Q: The target is an anti-sigma-factor antagonist from Conexibacter woesei, with this sequence: MRADHGYHLFSADVRLGTGGHVVTLAGELDLAGVTALDTCIARLSPRADELVLDFGELRFIDANGLHAIASAAGRVAAGGGSLTISSPRPACRRLLDLVGFDRIVAVRP
The starting binder is a nanobody: QVQLQESGGGLVQAGGSLRLSCAASGTTFSINPMGWYRQAPGKERELVASILPDGFANYADSVKGRFTISRDNAKNTVYLQMNSLKPEDTAVYYCAVIVLSRGYADNVRQYWGQGTQVTVSS
All structures here are computer models, and every effect on binding is a computed interface score, not a laboratory result; residues are numbered sequentially along each chain. How do D54I and R102G together change predicted affinity for the target?

A: They probably lower it, by a large margin. In the starting design, Asp54 in CDR2 hydrogen-bonds to the target's His67, while Arg102 in CDR3 forms salt bridges with the target's Glu28 and Asp30 and rests on Phe60. Isoleucine cannot make that hydrogen bond and glycine has no charge to offer, which may explain the drop. The model finds no reliable placement for the variant, and the two replacements cannot be separated. The starting design stays as the working design.

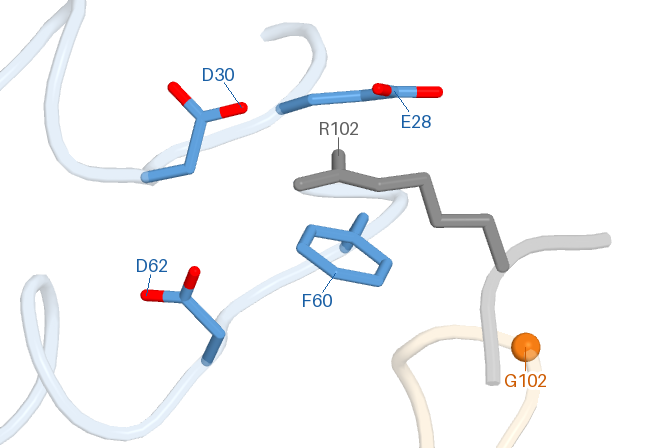
Close-up of R102G, with the old side chain in gray, the new one in orange and the target's Glu28, Asp30, Phe60 and Asp62 in blue. Dashes in these pictures mark polar contacts in a single prediction; some don't hold up in repeat predictions, and the text doesn't count them.

Q: Were the binder to carry N58Q, how would it fare against the working design?

A: Likely on par with it. Asn58, in CDR2, hydrogen-bonds through its side chain to the target's backbone at Val99 and Gly100 and touches Ile104. Gln58 loses those hydrogen bonds in the model but keeps Ile104 and gains contact with Arg103. The new contact may roughly offset the loss. The replacement is not carried forward.

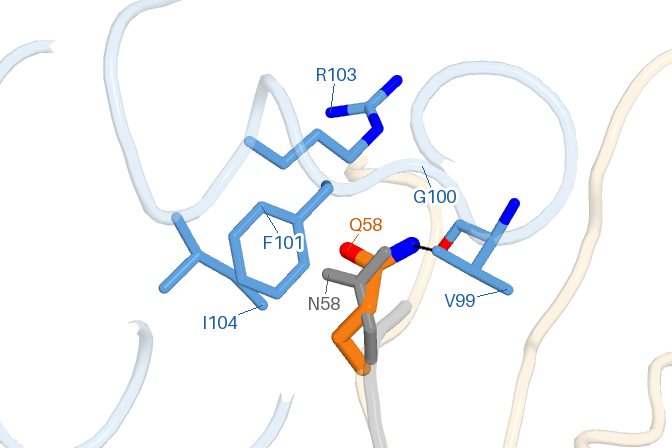
Close-up of N58Q beside the target's Val99, Gly100, Phe101, Arg103 and Ile104.

Q: Does the S50R variant bind the target less well than the working design?

A: Yes, much less well, by prediction. Ser50, in CDR2, hydrogen-bonds to the backbone of the target's Val99 and sits against that residue. With Arg50, the model no longer settles on a trustworthy interface. This replacement stands alone, so the loss belongs to it; a long, charged side chain is probably too big for a place that suits a small one. Ser50 stays.

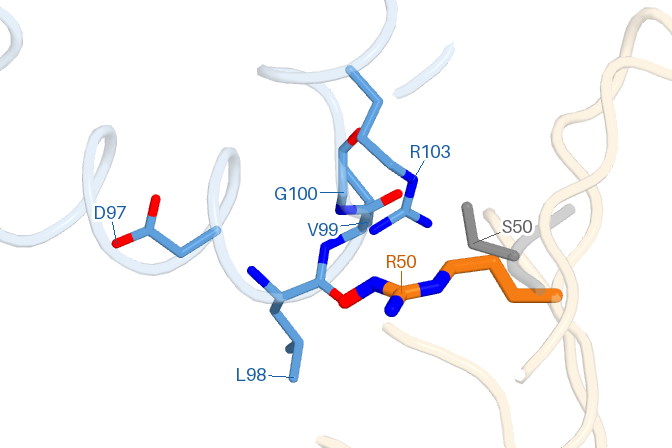
Close-up of S50R beside the target's Asp97, Leu98, Val99, Gly100 and Arg103.

Q: What is the verdict on D54S?

A: Beneficial, by prediction. Ser54 keeps both the hydrogen bond to the target's His67 and the contact with it. Elsewhere, the binder's Pro33 now touches the target's Ala63 and Val99. Serine is smaller than aspartate and uncharged, so the site may simply not need the negative charge. D54S joins the working design.

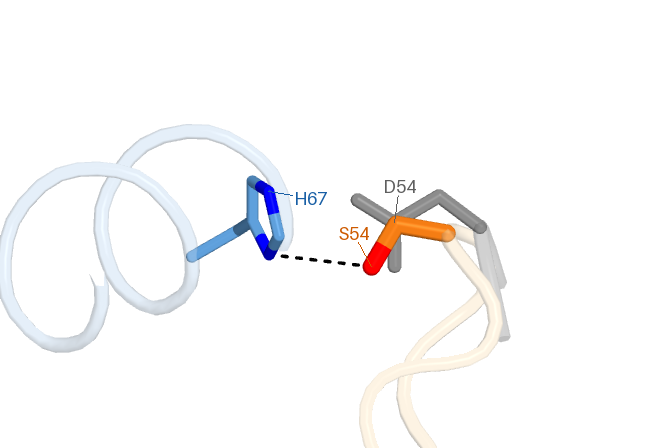
Close-up of D54S beside the target's His67.

Q: Could S50E, F56V and Y59S together boost binding to the target?

A: No, they likely reduce it severely. All three sit in CDR2. Ser50 bonds to the backbone of Val99, Phe56 covers the target's His67, Ala70 and Ile104, and Tyr59 only grazes Arg103. The variant has no dependable modelled pose. Valine offers less surface than phenylalanine, and glutamate is larger than serine and charged, so either could contribute; the round cannot say which matters most. None of the three is kept.

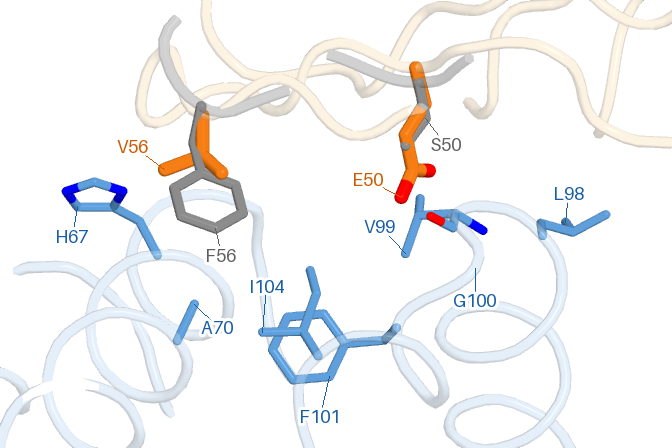
Close-up of S50E and F56V, laid onto the earlier design's pose, beside the target's His67, Ala70, Leu98, Val99, Gly100, Phe101 and Ile104.

Q: How do P53I and Q110R together change predicted affinity?

A: They probably lower it, and by a lot. Pro53 in CDR2 lies against the target's Ala63, and Gln110 in CDR3 against Leu98. Neither contact survives in a pose the model trusts. One possible reason is that Arg110 brings positive charge to a region where the target already has Arg94, but the pairing leaves P53I equally open to blame. The working design is unchanged.

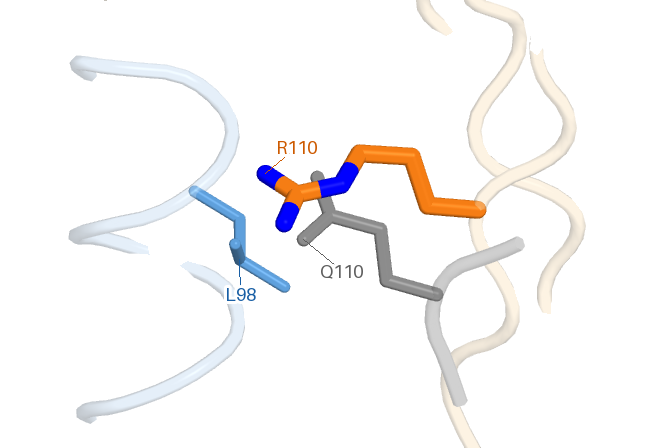
Close-up of Q110R beside the target's Leu98.

Q: Were the binder to carry N58T and L100I, how would it fare against the working design?

A: Likely better. Thr58 gives up Asn58's hydrogen bond to the backbone of Val99 and its contact with Ile104, and meets the target's Gly100 and Arg103 instead. In CDR3, Ile100 keeps all of Leu100's neighbors: Phe60, Asp62 and Leu95. The binder's Asp61 also gains a salt bridge with the target's Arg103, while its Leu47 loses Val99. That new charge pairing may help, but the gain cannot be assigned to either replacement. Both are carried forward.

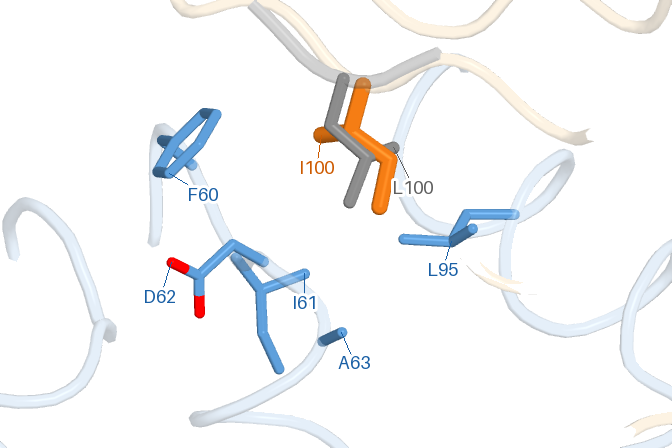
Close-up of L100I beside the target's Phe60, Ile61, Asp62, Ala63 and Leu95.

Q: Does the variant with A105D and N107D bind less well than the working design?

A: No, just as well, by prediction. Both positions are in CDR3. Ala105 has no lasting contact with the target, and Asn107 only skims Arg59, Phe60 and Ala91. Neither aspartate establishes a stable contact, which fits the level result. The replacements are not adopted.

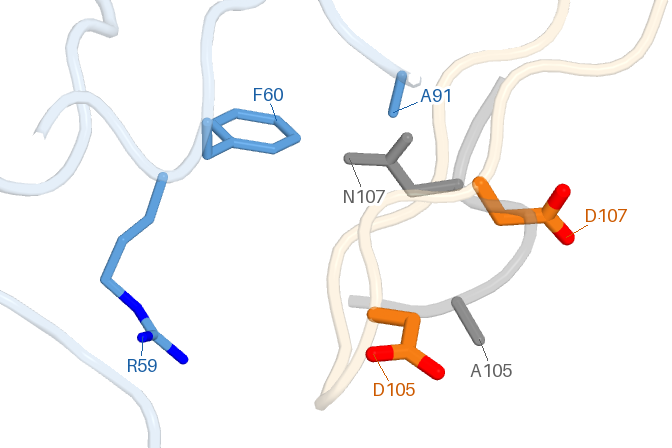
Close-up of A105D and N107D beside the target's Arg59, Phe60 and Ala91.

Q: What is the verdict on T58N, N107D and Q110E together?

A: Neutral, by prediction. Asn58 recovers hydrogen bonds to the backbone of the target's Val99 and Gly100, and Glu110 adds a salt bridge with Arg94 while still touching Leu98. Asp107 remains as marginal as Asn107 was. Despite these apparent gains, the prediction does not move, and the contacts don't show why. Thr58, Asn107 and Gln110 remain.

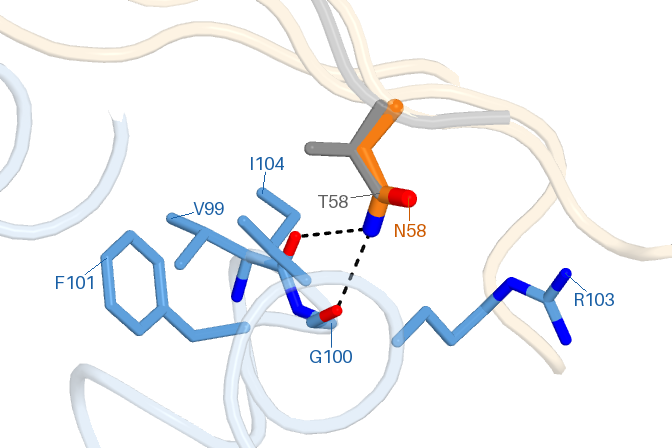
Close-up of T58N beside the target's Val99, Gly100, Phe101, Arg103 and Ile104.

Q: Could L52H, F56A and D106E together boost binding?

A: No, they likely reduce it greatly. Leu52 in CDR2 covers the target's Leu66 and His67, and Phe56 reaches Ala70 and Ile104. Asp106 in CDR3 is only lightly engaged with Arg94. The variant has no reliable pose. Histidine is more polar than leucine, and alanine much smaller than phenylalanine, so lost greasy contact is a likely cause, though the three are not tested apart. All are dropped.

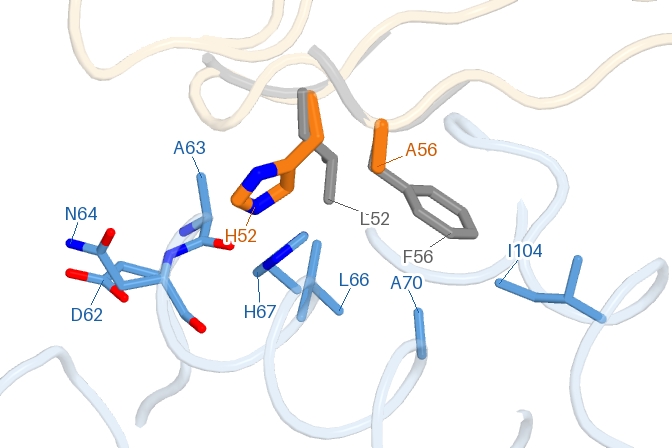
Close-up of L52H and F56A, laid onto the earlier design's pose, beside the target's Asp62, Ala63, Asn64, Leu66, His67, Ala70 and Ile104.

Q: How do G103D and N107G together change predicted affinity?

A: They probably leave it unchanged. Position 103, in CDR3, has no stable target contact with either residue. Gly107 loses the faint contacts of Asn107, while the binder's Arg102 gains contact with the target's Glu28. Little was at stake at either position, which may be why little changes. The working design stands.

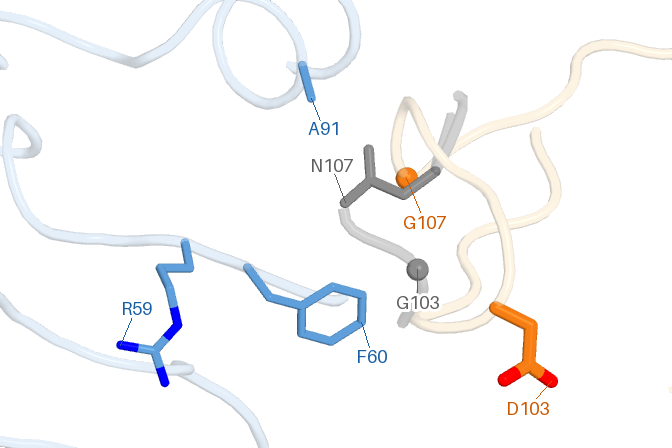
Close-up of G103D and N107G beside the target's Arg59, Phe60 and Ala91.

Q: Were the binder to carry I31Y, I100F and Q110W, how would it fare against the working design?

A: Likely much worse, even though the contacts grow. Phe100 keeps Phe60, Asp62 and Leu95 and adds Ile61 and Ala63; Trp110 adds Arg94 to Leu98. Tyr31, in CDR1, still just brushes Ala63. The contacts don't explain the loss; crowding by three bulky aromatics is one possibility. More contact is not automatically better. None is kept.

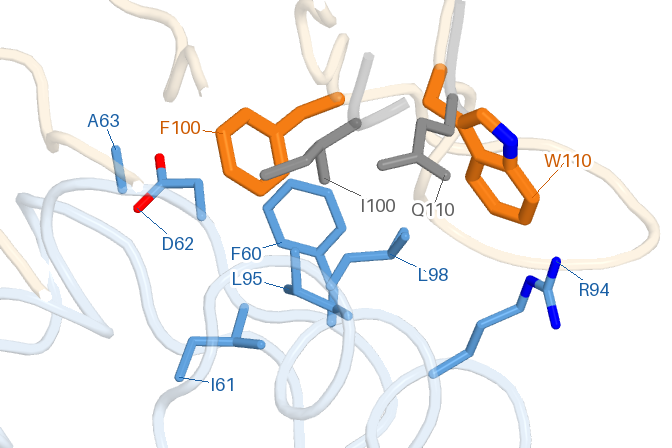
Close-up of I100F and Q110W beside the target's Phe60, Ile61, Asp62, Ala63, Arg94, Leu95 and Leu98.

Q: Does the variant with F56R and I98Y bind less well than the working design?

A: Yes, far less well, by prediction, and the modelled binder sits differently on the target. Arg56 has no stable contact in place of Phe56's hold on Ala70 and Ile104. Tyr98, in CDR3, leaves Leu98 for the target's Phe10, Ala32, Gly33 and Ala36, with a hydrogen bond to Asp30. Swapping greasy Phe56 for a charged residue may help dislodge the original pose, but I98Y could too. Both are rejected.

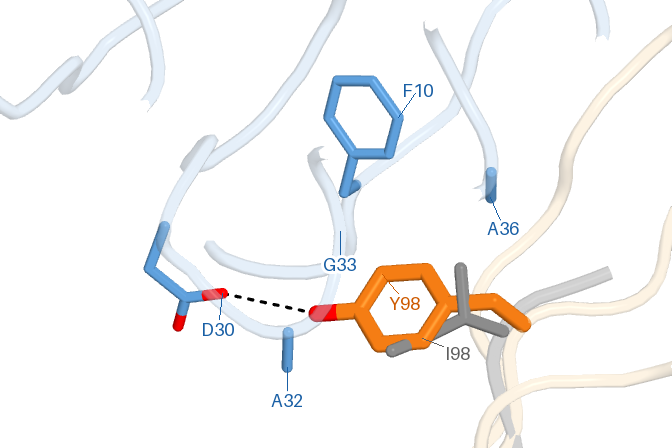
Close-up of I98Y, with the old binder laid onto the new pose, beside the target's Phe10, Asp30, Ala32, Gly33 and Ala36.

Q: What is the verdict on T58I, N107D and Q110E together?

A: Beneficial, by prediction. Ile58 touches the target's Gly100, Phe101, Arg103 and Ile104, a broader contact than Thr58 made. Asp107 rests on Phe60, and Glu110 pairs with Arg94 while keeping Leu98. The earlier trio with T58N shared N107D and Q110E but only held level, so isoleucine is favored over asparagine at 58 in this setting, perhaps because it is greasier. All three replacements enter the working design.

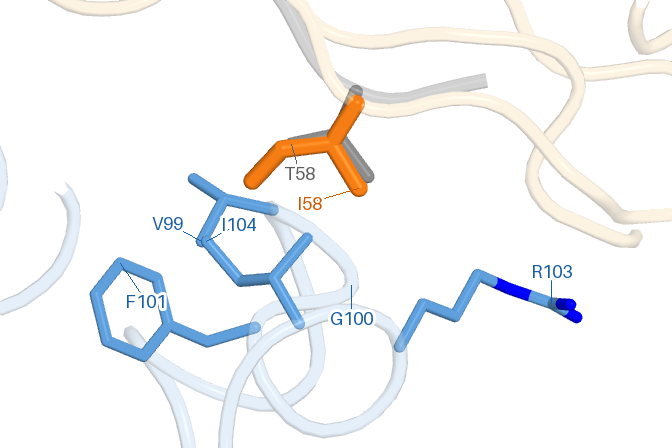
Close-up of T58I beside the target's Val99, Gly100, Phe101, Arg103 and Ile104.

Q: Could S50L and I98A together boost binding?

A: No, they likely reduce it sharply. Leu50 still touches Val99 but cannot make Ser50's hydrogen bond to its backbone. Ala98 still meets Leu98, with a smaller side chain. The binder's Tyr37 and Trp112 gain contact with Leu98, while Ile58 loses Gly100. The missing hydrogen bond is a plausible cause, but I98A is not ruled out. Ser50 and Ile98 stay.

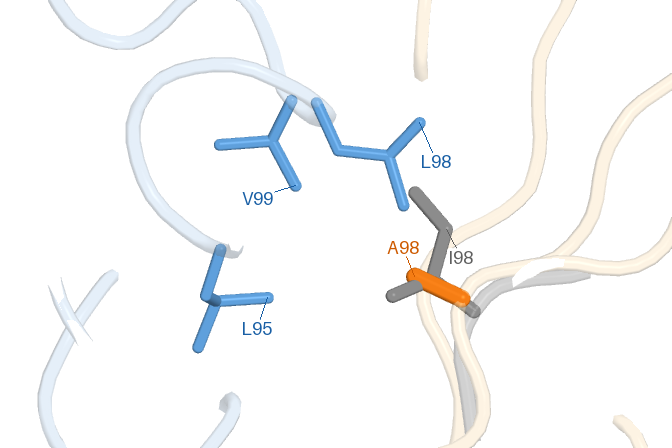
Close-up of I98A beside the target's Leu95, Leu98 and Val99.

Q: How do G103S and A105D together change predicted affinity?

A: They probably leave it unchanged. Ser103 finds no lasting contact. Asp105 makes a hydrogen bond through its own backbone to the target's Arg2, and the binder's Asp107 gains a salt bridge with the same arginine. These additions don't register in the prediction, and the contacts don't say why. Neither replacement is adopted.

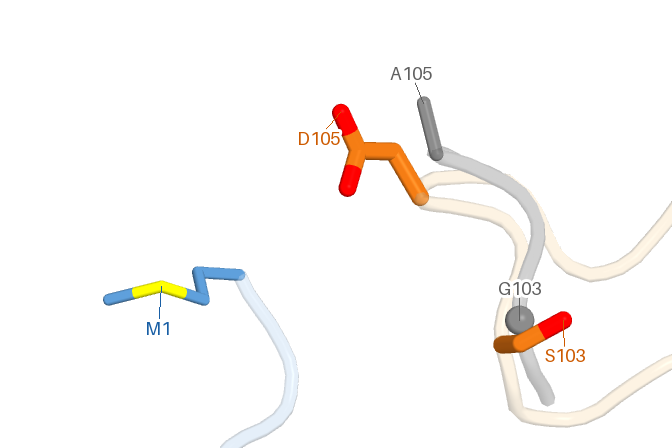
Close-up of G103S and A105D beside the target's Met1.

Q: Which design comes out best, and what does it carry?

A: The best is the one with D54S, N58I, L100I, N107D and Q110E, predicted to bind far better than the start: QVQLQESGGGLVQAGGSLRLSCAASGTTFSINPMGWYRQAPGKERELVASILPSGFAIYADSVKGRFTISRDNAKNTVYLQMNSLKPEDTAVYYCAVIVISRGYADDVREYWGQGTQVTVSS

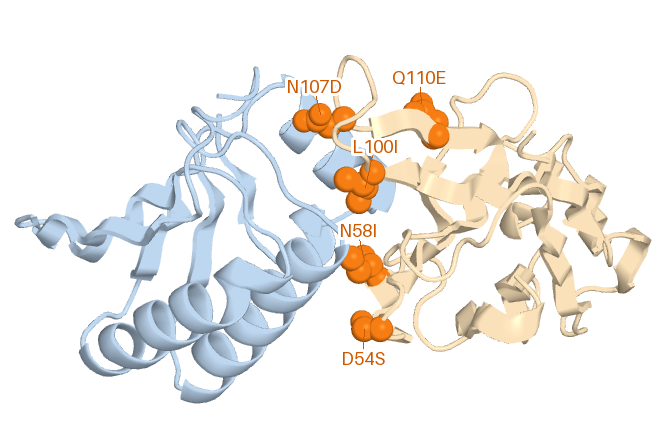
The whole final complex, with the target in pale blue, the binder in pale orange and the side chains that differ from the start as orange spheres.

Q: So what does this target want from a binder?

A: The predictions favor a greasy CDR2 surface with small polar residues at two points. Position 50 wants serine, bonded to the backbone of Val99: arginine fails alone, and glutamate and leucine fail in combinations. Position 54 suits serine, which keeps His67 without a charge. Leu52 and Phe56 cover the area around Leu66, His67, Ala70 and Ile104; polar, charged or smaller stand-ins all appear in losing sets, though never alone. Position 58 tolerates asparagine or glutamine, but isoleucine looks best.

In CDR3, Ile98 and Ile100 supply greasy contact with Leu98 and with Phe60 and Leu95. Acidic residues at 106 and 110 suit Arg94, and Arg102 suits Glu28 and Asp30, though no replacement there is tested alone. At 110, arginine and tryptophan appear only in losing sets. Positions 103, 105 and 107 seem forgiving. What to avoid, as far as the predictions go, is bulk or charge at 50, loss of greasy surface at 52 and 56, and judging a design by its number of contacts.